# Minibinder design against a Bacillus Immunity 22 family protein

Target, an Immunity 22 family protein from Bacillus: MKNDVSLWLGCFSDFDELETYTEIKYNEDGDSIPSIFEKDFKLGYYDRDLVEKDWIPDAEDDIEKLLVDFSYDNQLIQQYNNIKLKSKYNTIILIYNYDYN

Starting minibinder: KKIRFLLITVQPYMSNKQLELLRKLLNEQGGDRDARAAAKAAIEEVEEEEEEEEEQQQQVVRINEFIVDI

Predicted starting complex, target first:
């Protein structure tokens, strides 16, 4: 399995919108029902235990500020530090060990 | 309603030890920033103990913009 990290930056109105977008439900047999996020991006297989997400009230255009306090923020910031954002974002979704294509 | 996402992928940045620790910490999560701060501190302690096992890896960065309905 590869060690890749995939990062989504977006804009949602509030934390509840993010939670609804990423919510994974289960049917009576225990099978998962894909989230809207999984359907929109056609994620296929990924480790649902290796996901971090957050919503912040003030959108930022500084990737360092967007990534602060995630579990591997120093390592992630070093990898993304040369990227200049053209917009402000308030929503962060990280999937570790996943290479989105 | 349309939402714009910026997707950035980076390869490769996690050892198997890092991923296993992260999985354990996220499964124990309280879901708030304080829980992530505790997870971060635990990760930093483990990484300090593993300084002699550094790996050099190539970086591949891809940036794509997506627009989705919600």
């Amino acid at each position: 399995m590869k060690n890749d990290v995939s990062l989504w930056l977006g804009c949602f109105s509030d934390f509840d919108e993010l939670e609804t977008y990423t919510e994974i439900k289960y049917n009576e047999d225990g099978d998962s029902i894909p989230s809207i996020f999984e359907k929109d991006f056609k994620l296929g297989y990924y480790d649902r235990d290796l996901v971090e997400k957050d919503w912040i009230p003030d959108a930022e255009d500084d990737i360092e500020k967007l990534l602060v306090d995630f579990s591997y923020d120093n390592q992630l910031i070093q990898q993304y530090n040369n990227i200049k954002l053209k917009s402000k974002y308030n929503t962060i979704i990280l999937i570790y060990n996943y290479d989105y294509n | 309603k349309k939402i714009r996402f910026l997707l950035i992928t980076v390869q490769p940045y996690m050892s198997n030890k890092q991923l296993e620790l992260l999985r354990k910490l996220l499964n124990e999560q309280g879901g708030d920033r304080d829980a992530r701060a505790a997870a971060k501190a635990a990760i930093e302690e483990v990484e300090e103990e593993e300084e002699e096992e550094e790996e050099q890896q190539q970086q591949v960065v891809r940036i794509n913009e997506f627009i989705v309905d919600i």

All structures and outcomes described here were predicted by computation, and none was measured in an experiment.

Trial 1. F5Y + R33Y made for a worse predicted binder than the starting design. In the binder's first strand, F5 had nestled among target W8, G10, F12, Y21 and F41, while R33 in its second helix formed a salt bridge with target D54. The variant could not be placed reliably. A hydroxyl in an aromatic pocket and a lost charge were both plausible costs. The starting design remained the parent.

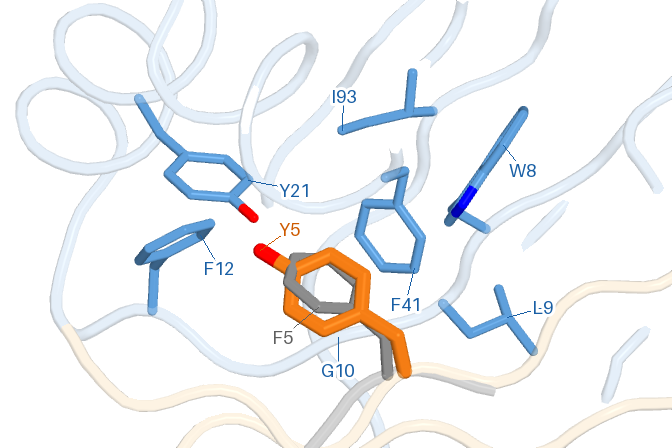
F5Y near target W8, F12, Y21 and F41, with the old side chain gray, the new one orange and target residues blue. These views use one predicted model apiece and draw its polar contacts as dashes; the description keeps to bonds found in a majority of the models.

Trial 2. For S15L + I63L, binding was expected to be weaker than the parent's. Binder S15, in a loop, had only grazed target N3, and I63 in the second strand had rested on target I83. With no dependable model of the new complex, contacts could not explain the decline. Both swaps were dropped.

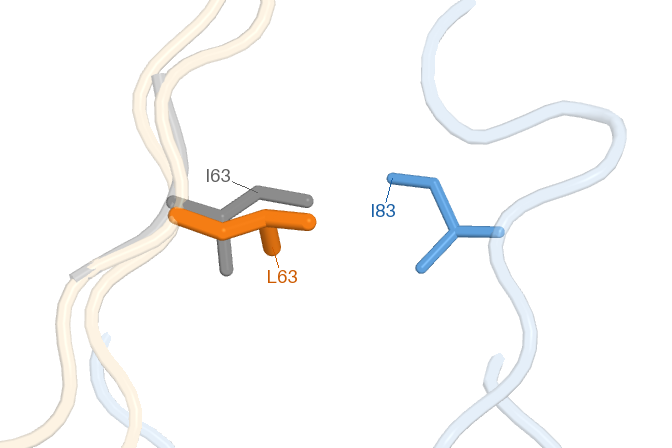
I63L beside target I83.

Trial 3. Applied to the parent, Y13S + L22Y was predicted to be roughly binding-neutral. Binder Y13 had hydrogen-bonded to target N3 and Q75 through its backbone and leaned on target Q79. In the binder's first helix, L22 had touched target L50, Y72 and Y96. The variant's position was uncertain, so the tie said little about either site, and the parent stayed.

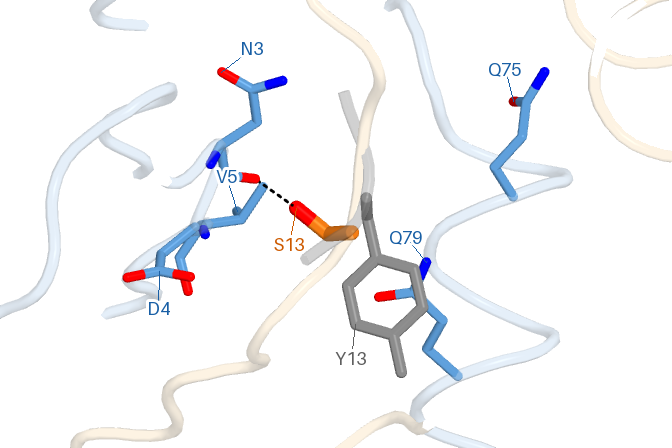
Y13S near target N3, Q75 and Q79.

Trial 4. For modelled binding, I8L + Q56S was beneficial. Binder position 8 kept its backbone hydrogen bond to target L7, part of the pairing between the two proteins' strands. Leucine still touched target L7 and Y80 but traded target I83 for L9, a contact that binder L6 gave up. Loop position 56 had no lasting contact before or after. Leucine may have fitted this hydrophobic patch better, though it was not tested alone. This variant became the parent.

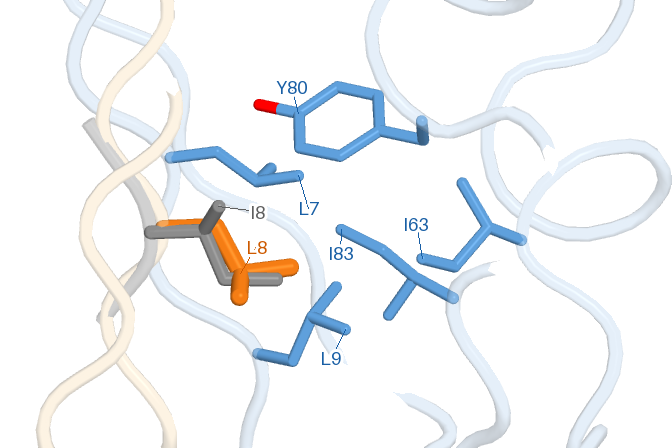
I8L among target L7, L9, Y80 and I83.

Trial 5. With R23H + R36K, predicted binding moved in neither direction. In the binder's first helix, H23 replaced arginine's salt bridge to target D47 with a hydrogen bond and lay against target D49 and L50. In the second helix, K36 kept none of arginine's contacts, including a salt bridge to target D54. The tie suggested that these bridges contributed little overall, perhaps because water competes for surface charges. The parent was kept.

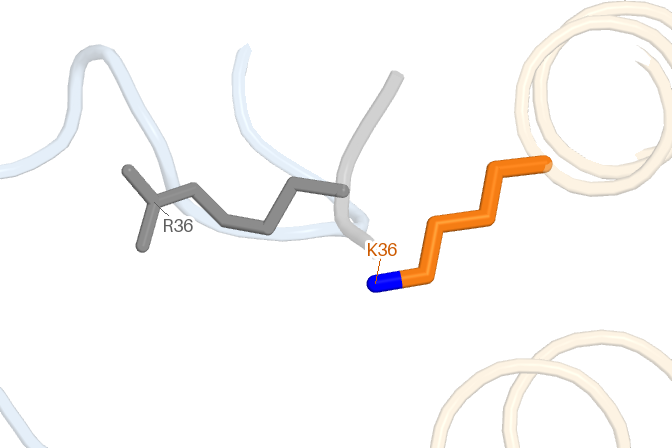
R36K, with the old binder laid onto the new pose and no target residue close enough to be drawn.

Trial 6. The bottom line on I3L + V10T + P12I was improved predicted binding. All three lay in the binder's first strand. L3 added target Y21 to an existing contact with target F12. T10 kept valine's backbone bond to target V5 and its packing against target Q79 and Y80, and added a hydrogen bond to Q79. Proline 12 had touched target V5 and Q79, whereas isoleucine reached V5, Y72, Q75, L76 and Y96. Fuller burial and a residue better suited to a strand were likely advantages, but credit could not be divided. All three were carried forward.

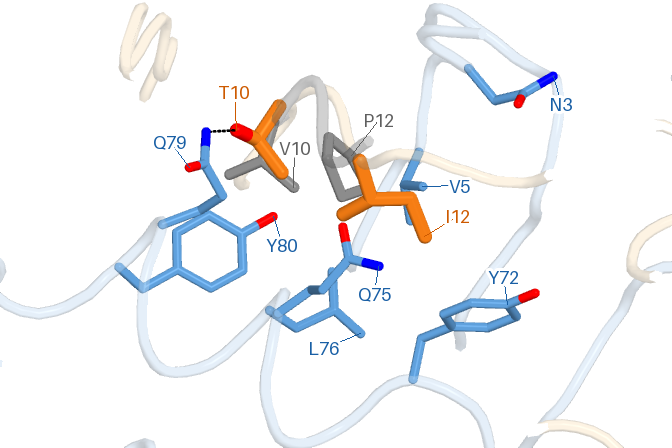
P12I and V10T near target V5, Y72, L76, Q79 and Y80.

Trial 7. Against the target, L7A left the predicted binding about unchanged. Binder L7 had lain against target W8 and Y100, which alanine scarcely reached. Meanwhile, binder L8 picked up target L9 and I83, and binder T9 picked up target Y100. The large side chain seemed dispensable, possibly because its neighbors compensated. The parent retained leucine.

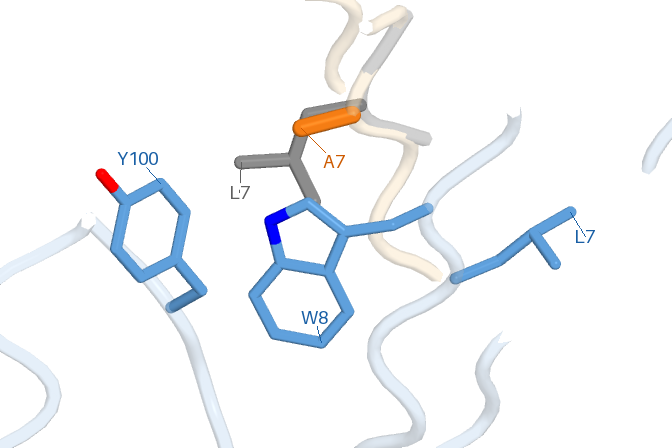
L7A beside target L7, W8 and Y100.

Trial 8. For L3F + V61I, binding was expected to be on par with the parent's. Binder F3 stayed on target F12 but lost target Y21. In the loop before the binder's second strand, I61 touched target Y80 and I83 just as valine had. The extra hydrophobic bulk found no new partners, and neither swap was adopted.

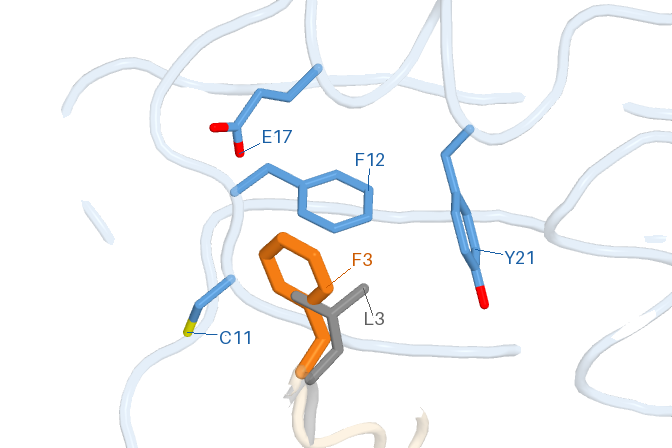
L3F near target F12, E17 and Y21.

Trial 9. Applied to the parent, L7K + R23N strongly disfavored binding in the prediction. Binder L7 had contacted target W8 and Y100, and binder R23 had paired with target D47. No trustworthy arrangement emerged for the variant. Since alanine at 7 and histidine at 23 had been tolerated, losing the old contacts seemed an insufficient explanation. A charge forced into the aromatic patch was a reasonable suspect, although N23 could not be cleared. Both were discarded.

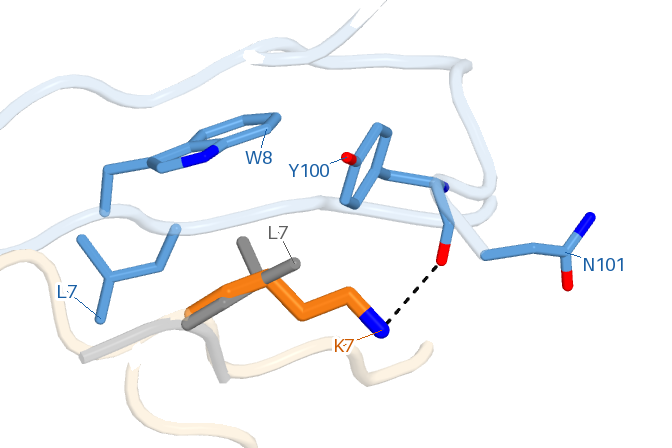
L7K near target W8, Y100 and N101.

Trial 10. As far as modelled binding went, R36Q was neutral. Binder R36 had spread across target E52, D54, D69 and F70, forming a salt bridge with D54. Glutamine kept E52 and F70 and hydrogen-bonded to the backbone of target K53. This lone swap indicated that position 36 did not need a positive charge, despite its acidic surroundings. The parent stood.

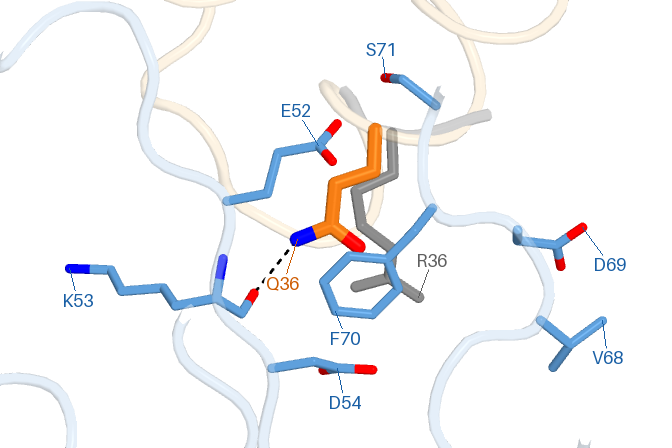
Q36 of the R36Q swap near target E52, K53, D54 and F70.

Trial 11. N16T + R36K + A39Y sent predicted binding neither up nor down. In the binder's first helix, T16 lost asparagine's faint touch on target M1. In the second, K36 retained only target D69, with which binder K40 lost a salt bridge, and Y39 merely brushed target E52 and S71. Again the second helix shed charged contacts at no evident net cost. Nothing was carried forward.

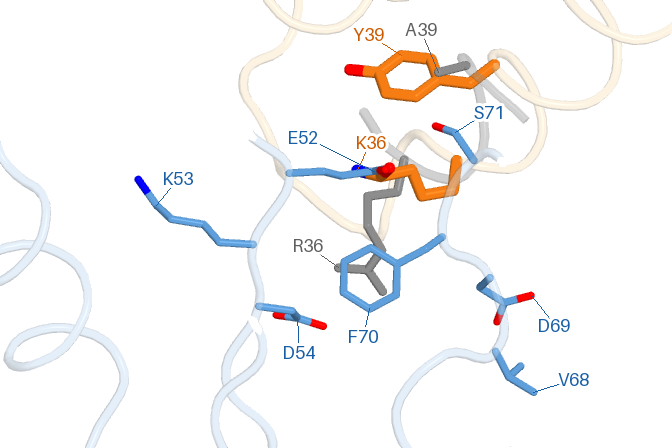
R36K and A39Y near target E52, D54, D69 and S71.

Trial 12. I12L came down to no real effect on predicted binding. Like isoleucine, binder L12 made a backbone hydrogen bond to target N3 and fitted against target V5, Y72, Q75, L76 and Y96. The pocket apparently accepted an aliphatic side chain of this size with either branching pattern. The parent kept isoleucine.

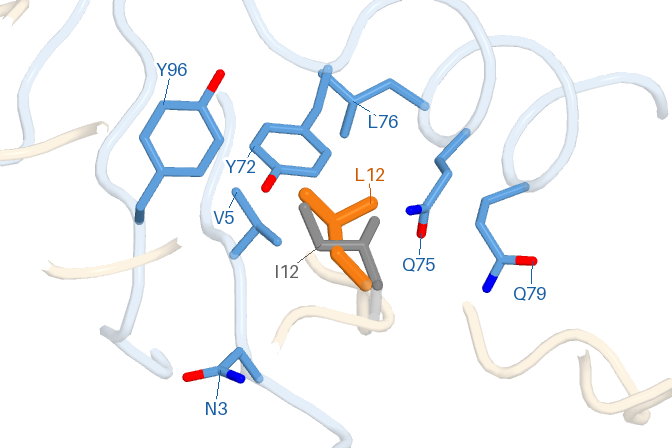
I12L among target V5, Y72, Q75, L76 and Y96.

Trial 13. Y13N + L22Q made for a better predicted binder. Binder N13 gave up tyrosine's contact with target M1 but gained a hydrogen bond to target K2 and kept the backbone bond to target Q75. Binder Q22 preserved leucine's packing on target L50 and Y96 while adding hydrogen bonds to target E52 and Y72. Glutamine plausibly suited this mixed surface, with its methylenes covering nonpolar groups and its amide meeting polar ones. The swaps were not separated, and both entered the parent.

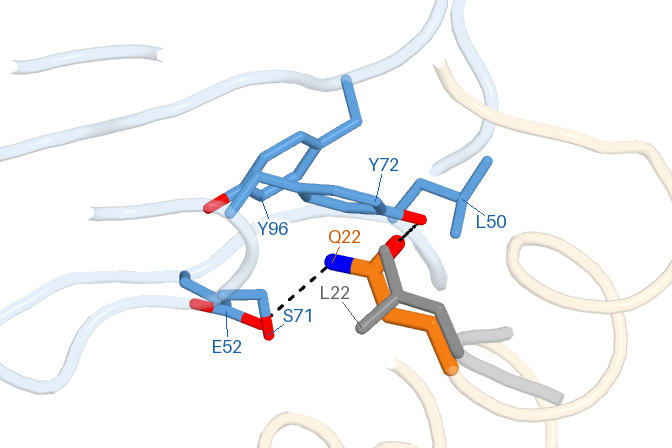
L22Q among target L50, E52, Y72 and Y96.

Trial 14. For R4Y + Q58K, expected binding was level with the parent's. In the binder's first strand, R4 had hydrogen-bonded to target S87 and Y89, while tyrosine only skimmed target L9, G10 and C11. In the binder's long loop, K58 kept glutamine's contacts with target Q79 and added a hydrogen bond to target N81. The loss and gain may have cancelled, or both may have been minor. The parent was unchanged.

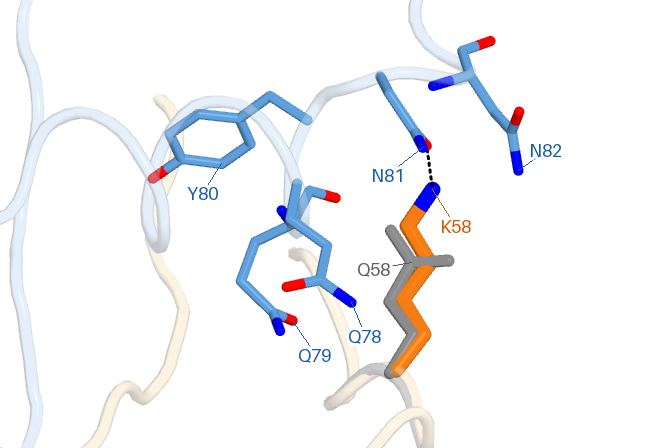
Q58K near target Q79, Y80 and N81.

Trial 15. Applied to the parent, I70Q favored binding in the model. Isoleucine at the binder's C-terminus had made only glancing contact with target Y21, I36 and D40. Glutamine settled against Y21 and hydrogen-bonded to D40. As the only swap, it earned the credit, probably because an amide served this partly acidic edge better than a poorly buried hydrophobic group. The variant became the parent.

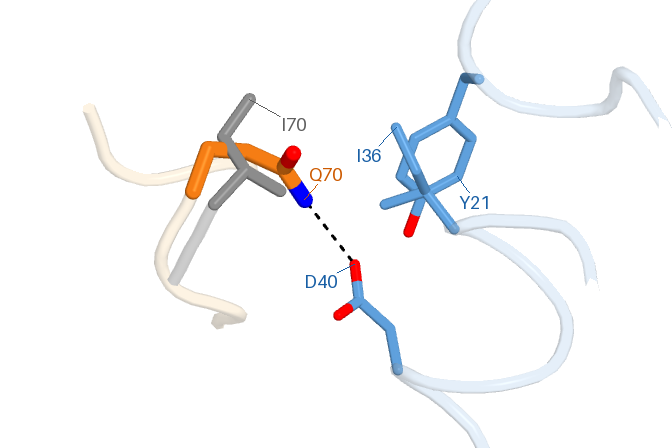
I70Q near target Y21, I36 and D40.

Trial 16. For predicted binding, F5Y + I43K + Q57I was highly detrimental. Binder Y5 hydrogen-bonded to target Y21 but lost target W8 and F12, and nearby binder L3 lost target F12 and Y21. In the second helix, K43 kept target Y72 but not S71. In the loop, I57 touched target K2 and lacked the former backbone bond to target Q79. F5Y had now appeared in two losing variants, suggesting that the hydroxyl disturbed the aromatic pocket, though it was never isolated. All three were rejected.

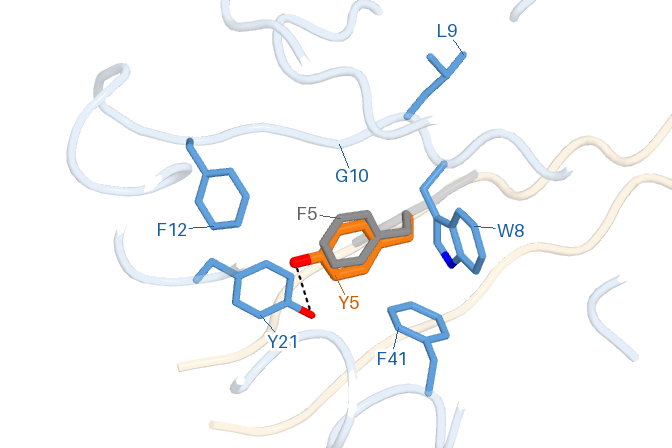
F5Y among target W8, G10, F12, Y21 and F41.

Trial 17. With T10W + I43V, predicted binding went sharply downward. Binder W10 reached target V5, L7 and L76 and bonded to L76's backbone, but lost threonine's hydrogen bond to target Q79. Binder L8 also lost its hold on target I83 and its backbone bond to target Y80, and binder N13 lost its bond to target K2. The bulky ring may have displaced its strand neighbors. However, binder V43, like K43, lost target S71, so either swap could have been responsible. The parent stayed.

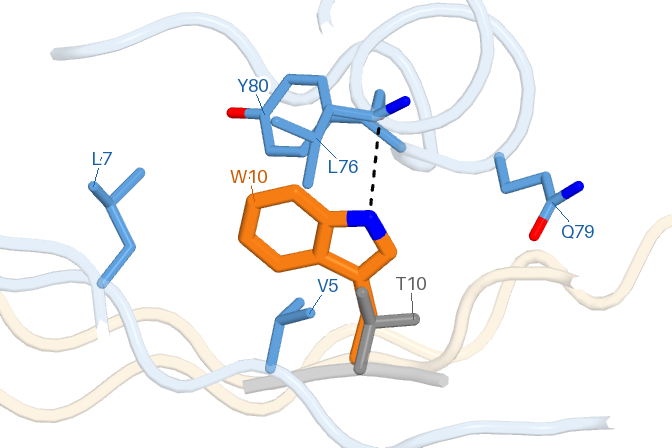
T10W among target V5, L7, L76, Q79 and Y80.

Trial 18. The bottom line on R4Y + L26H + R36A was essentially unaffected predicted binding. In this parent, binder R4 hardly touched the target, and neither did tyrosine. In the binder's first helix, H26 added a hydrogen bond to target E52, which leucine had only rested against. Binder A36 lost the salt bridge to target D54 but still met target E52 and F70, consistent with the earlier tolerance at 36. None was retained.

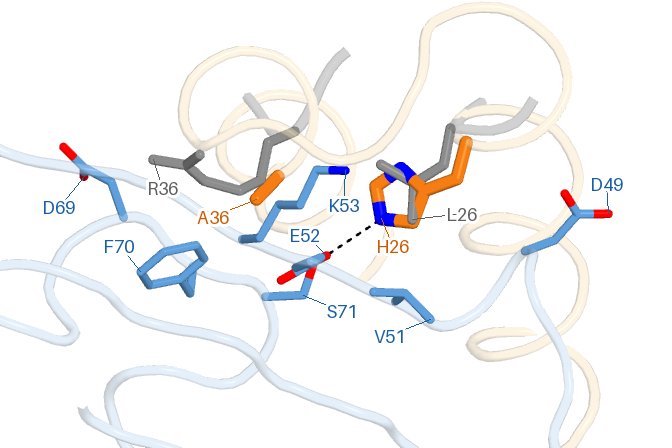
R36A and L26H near target D49, E52, K53 and F70.

Trial 19. Against the target, N27K + E53S + I63V gave a better predicted binder. At the end of the binder's first helix, K27 lay against target D49, which asparagine had barely reached. Loop position 53 had no persistent contact in either form. Binder V63 drew back from target I83 as binder V61 took up that contact. A more positive binder may have suited the acidic target, but no new salt bridge appeared, and the contacts did not single out a cause. All three were kept.

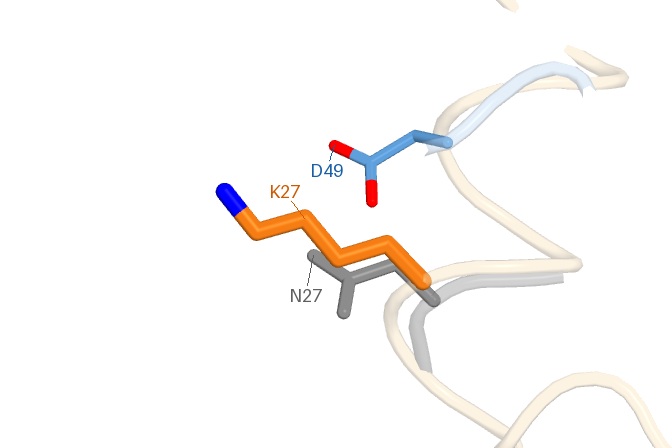
N27K beside target D49.

The design from trial 19 was the best overall, with a confidently modelled interface and far better predicted binding than the start. It carried I3L + I8L + V10T + P12I + Y13N + L22Q + N27K + E53S + Q56S + I63V + I70Q.

Final minibinder: KKLRFLLLTTQINMSNKQLELQRKLLKEQGGDRDARAAAKAAIEEVEEEEEESEESQQQVVRVNEFIVDQ

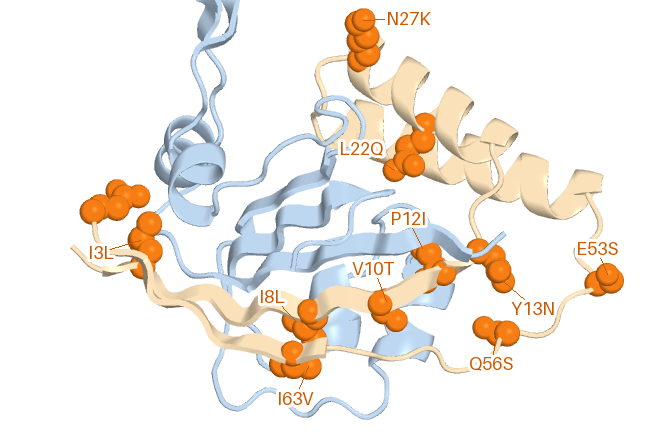
The whole final complex, with the target pale blue, the binder pale orange and side chains that differ from the start as orange spheres.

The predictions favored a binder whose first strand paired with the target's, through backbone hydrogen bonds from binder positions 6, 8, 10 and 12 to target L9, L7, V5 and N3. Along that strand, the best design had leucine at 3 and phenylalanine at 5 against the aromatic patch around target F12 and Y21, leucine at 8 against target L7, L9 and Y80, and a small threonine at 10 beside target Q79. Isoleucine and leucine served equally at 12, next to target Y72 and L76.

Where the target offered polar partners, the predictions favored amides: asparagine at binder 13 for target K2, glutamine at 22 for target E52 and Y72, and glutamine at 70 for target D40. Only the last gain was isolated, and its contacts had faded in the final model. Positive residues faced the target's acidic loops, but binder arginines 23 and 36 appeared replaceable.

The predictions argued against tyrosine at binder 5, lysine at 7, tryptophan at 10 and replacing isoleucine at 43, although each was tried only alongside other swaps. Overall, they favored side chains that fitted without disturbing the paired strand, and an extra contact or hydrogen bond did not by itself make a design better.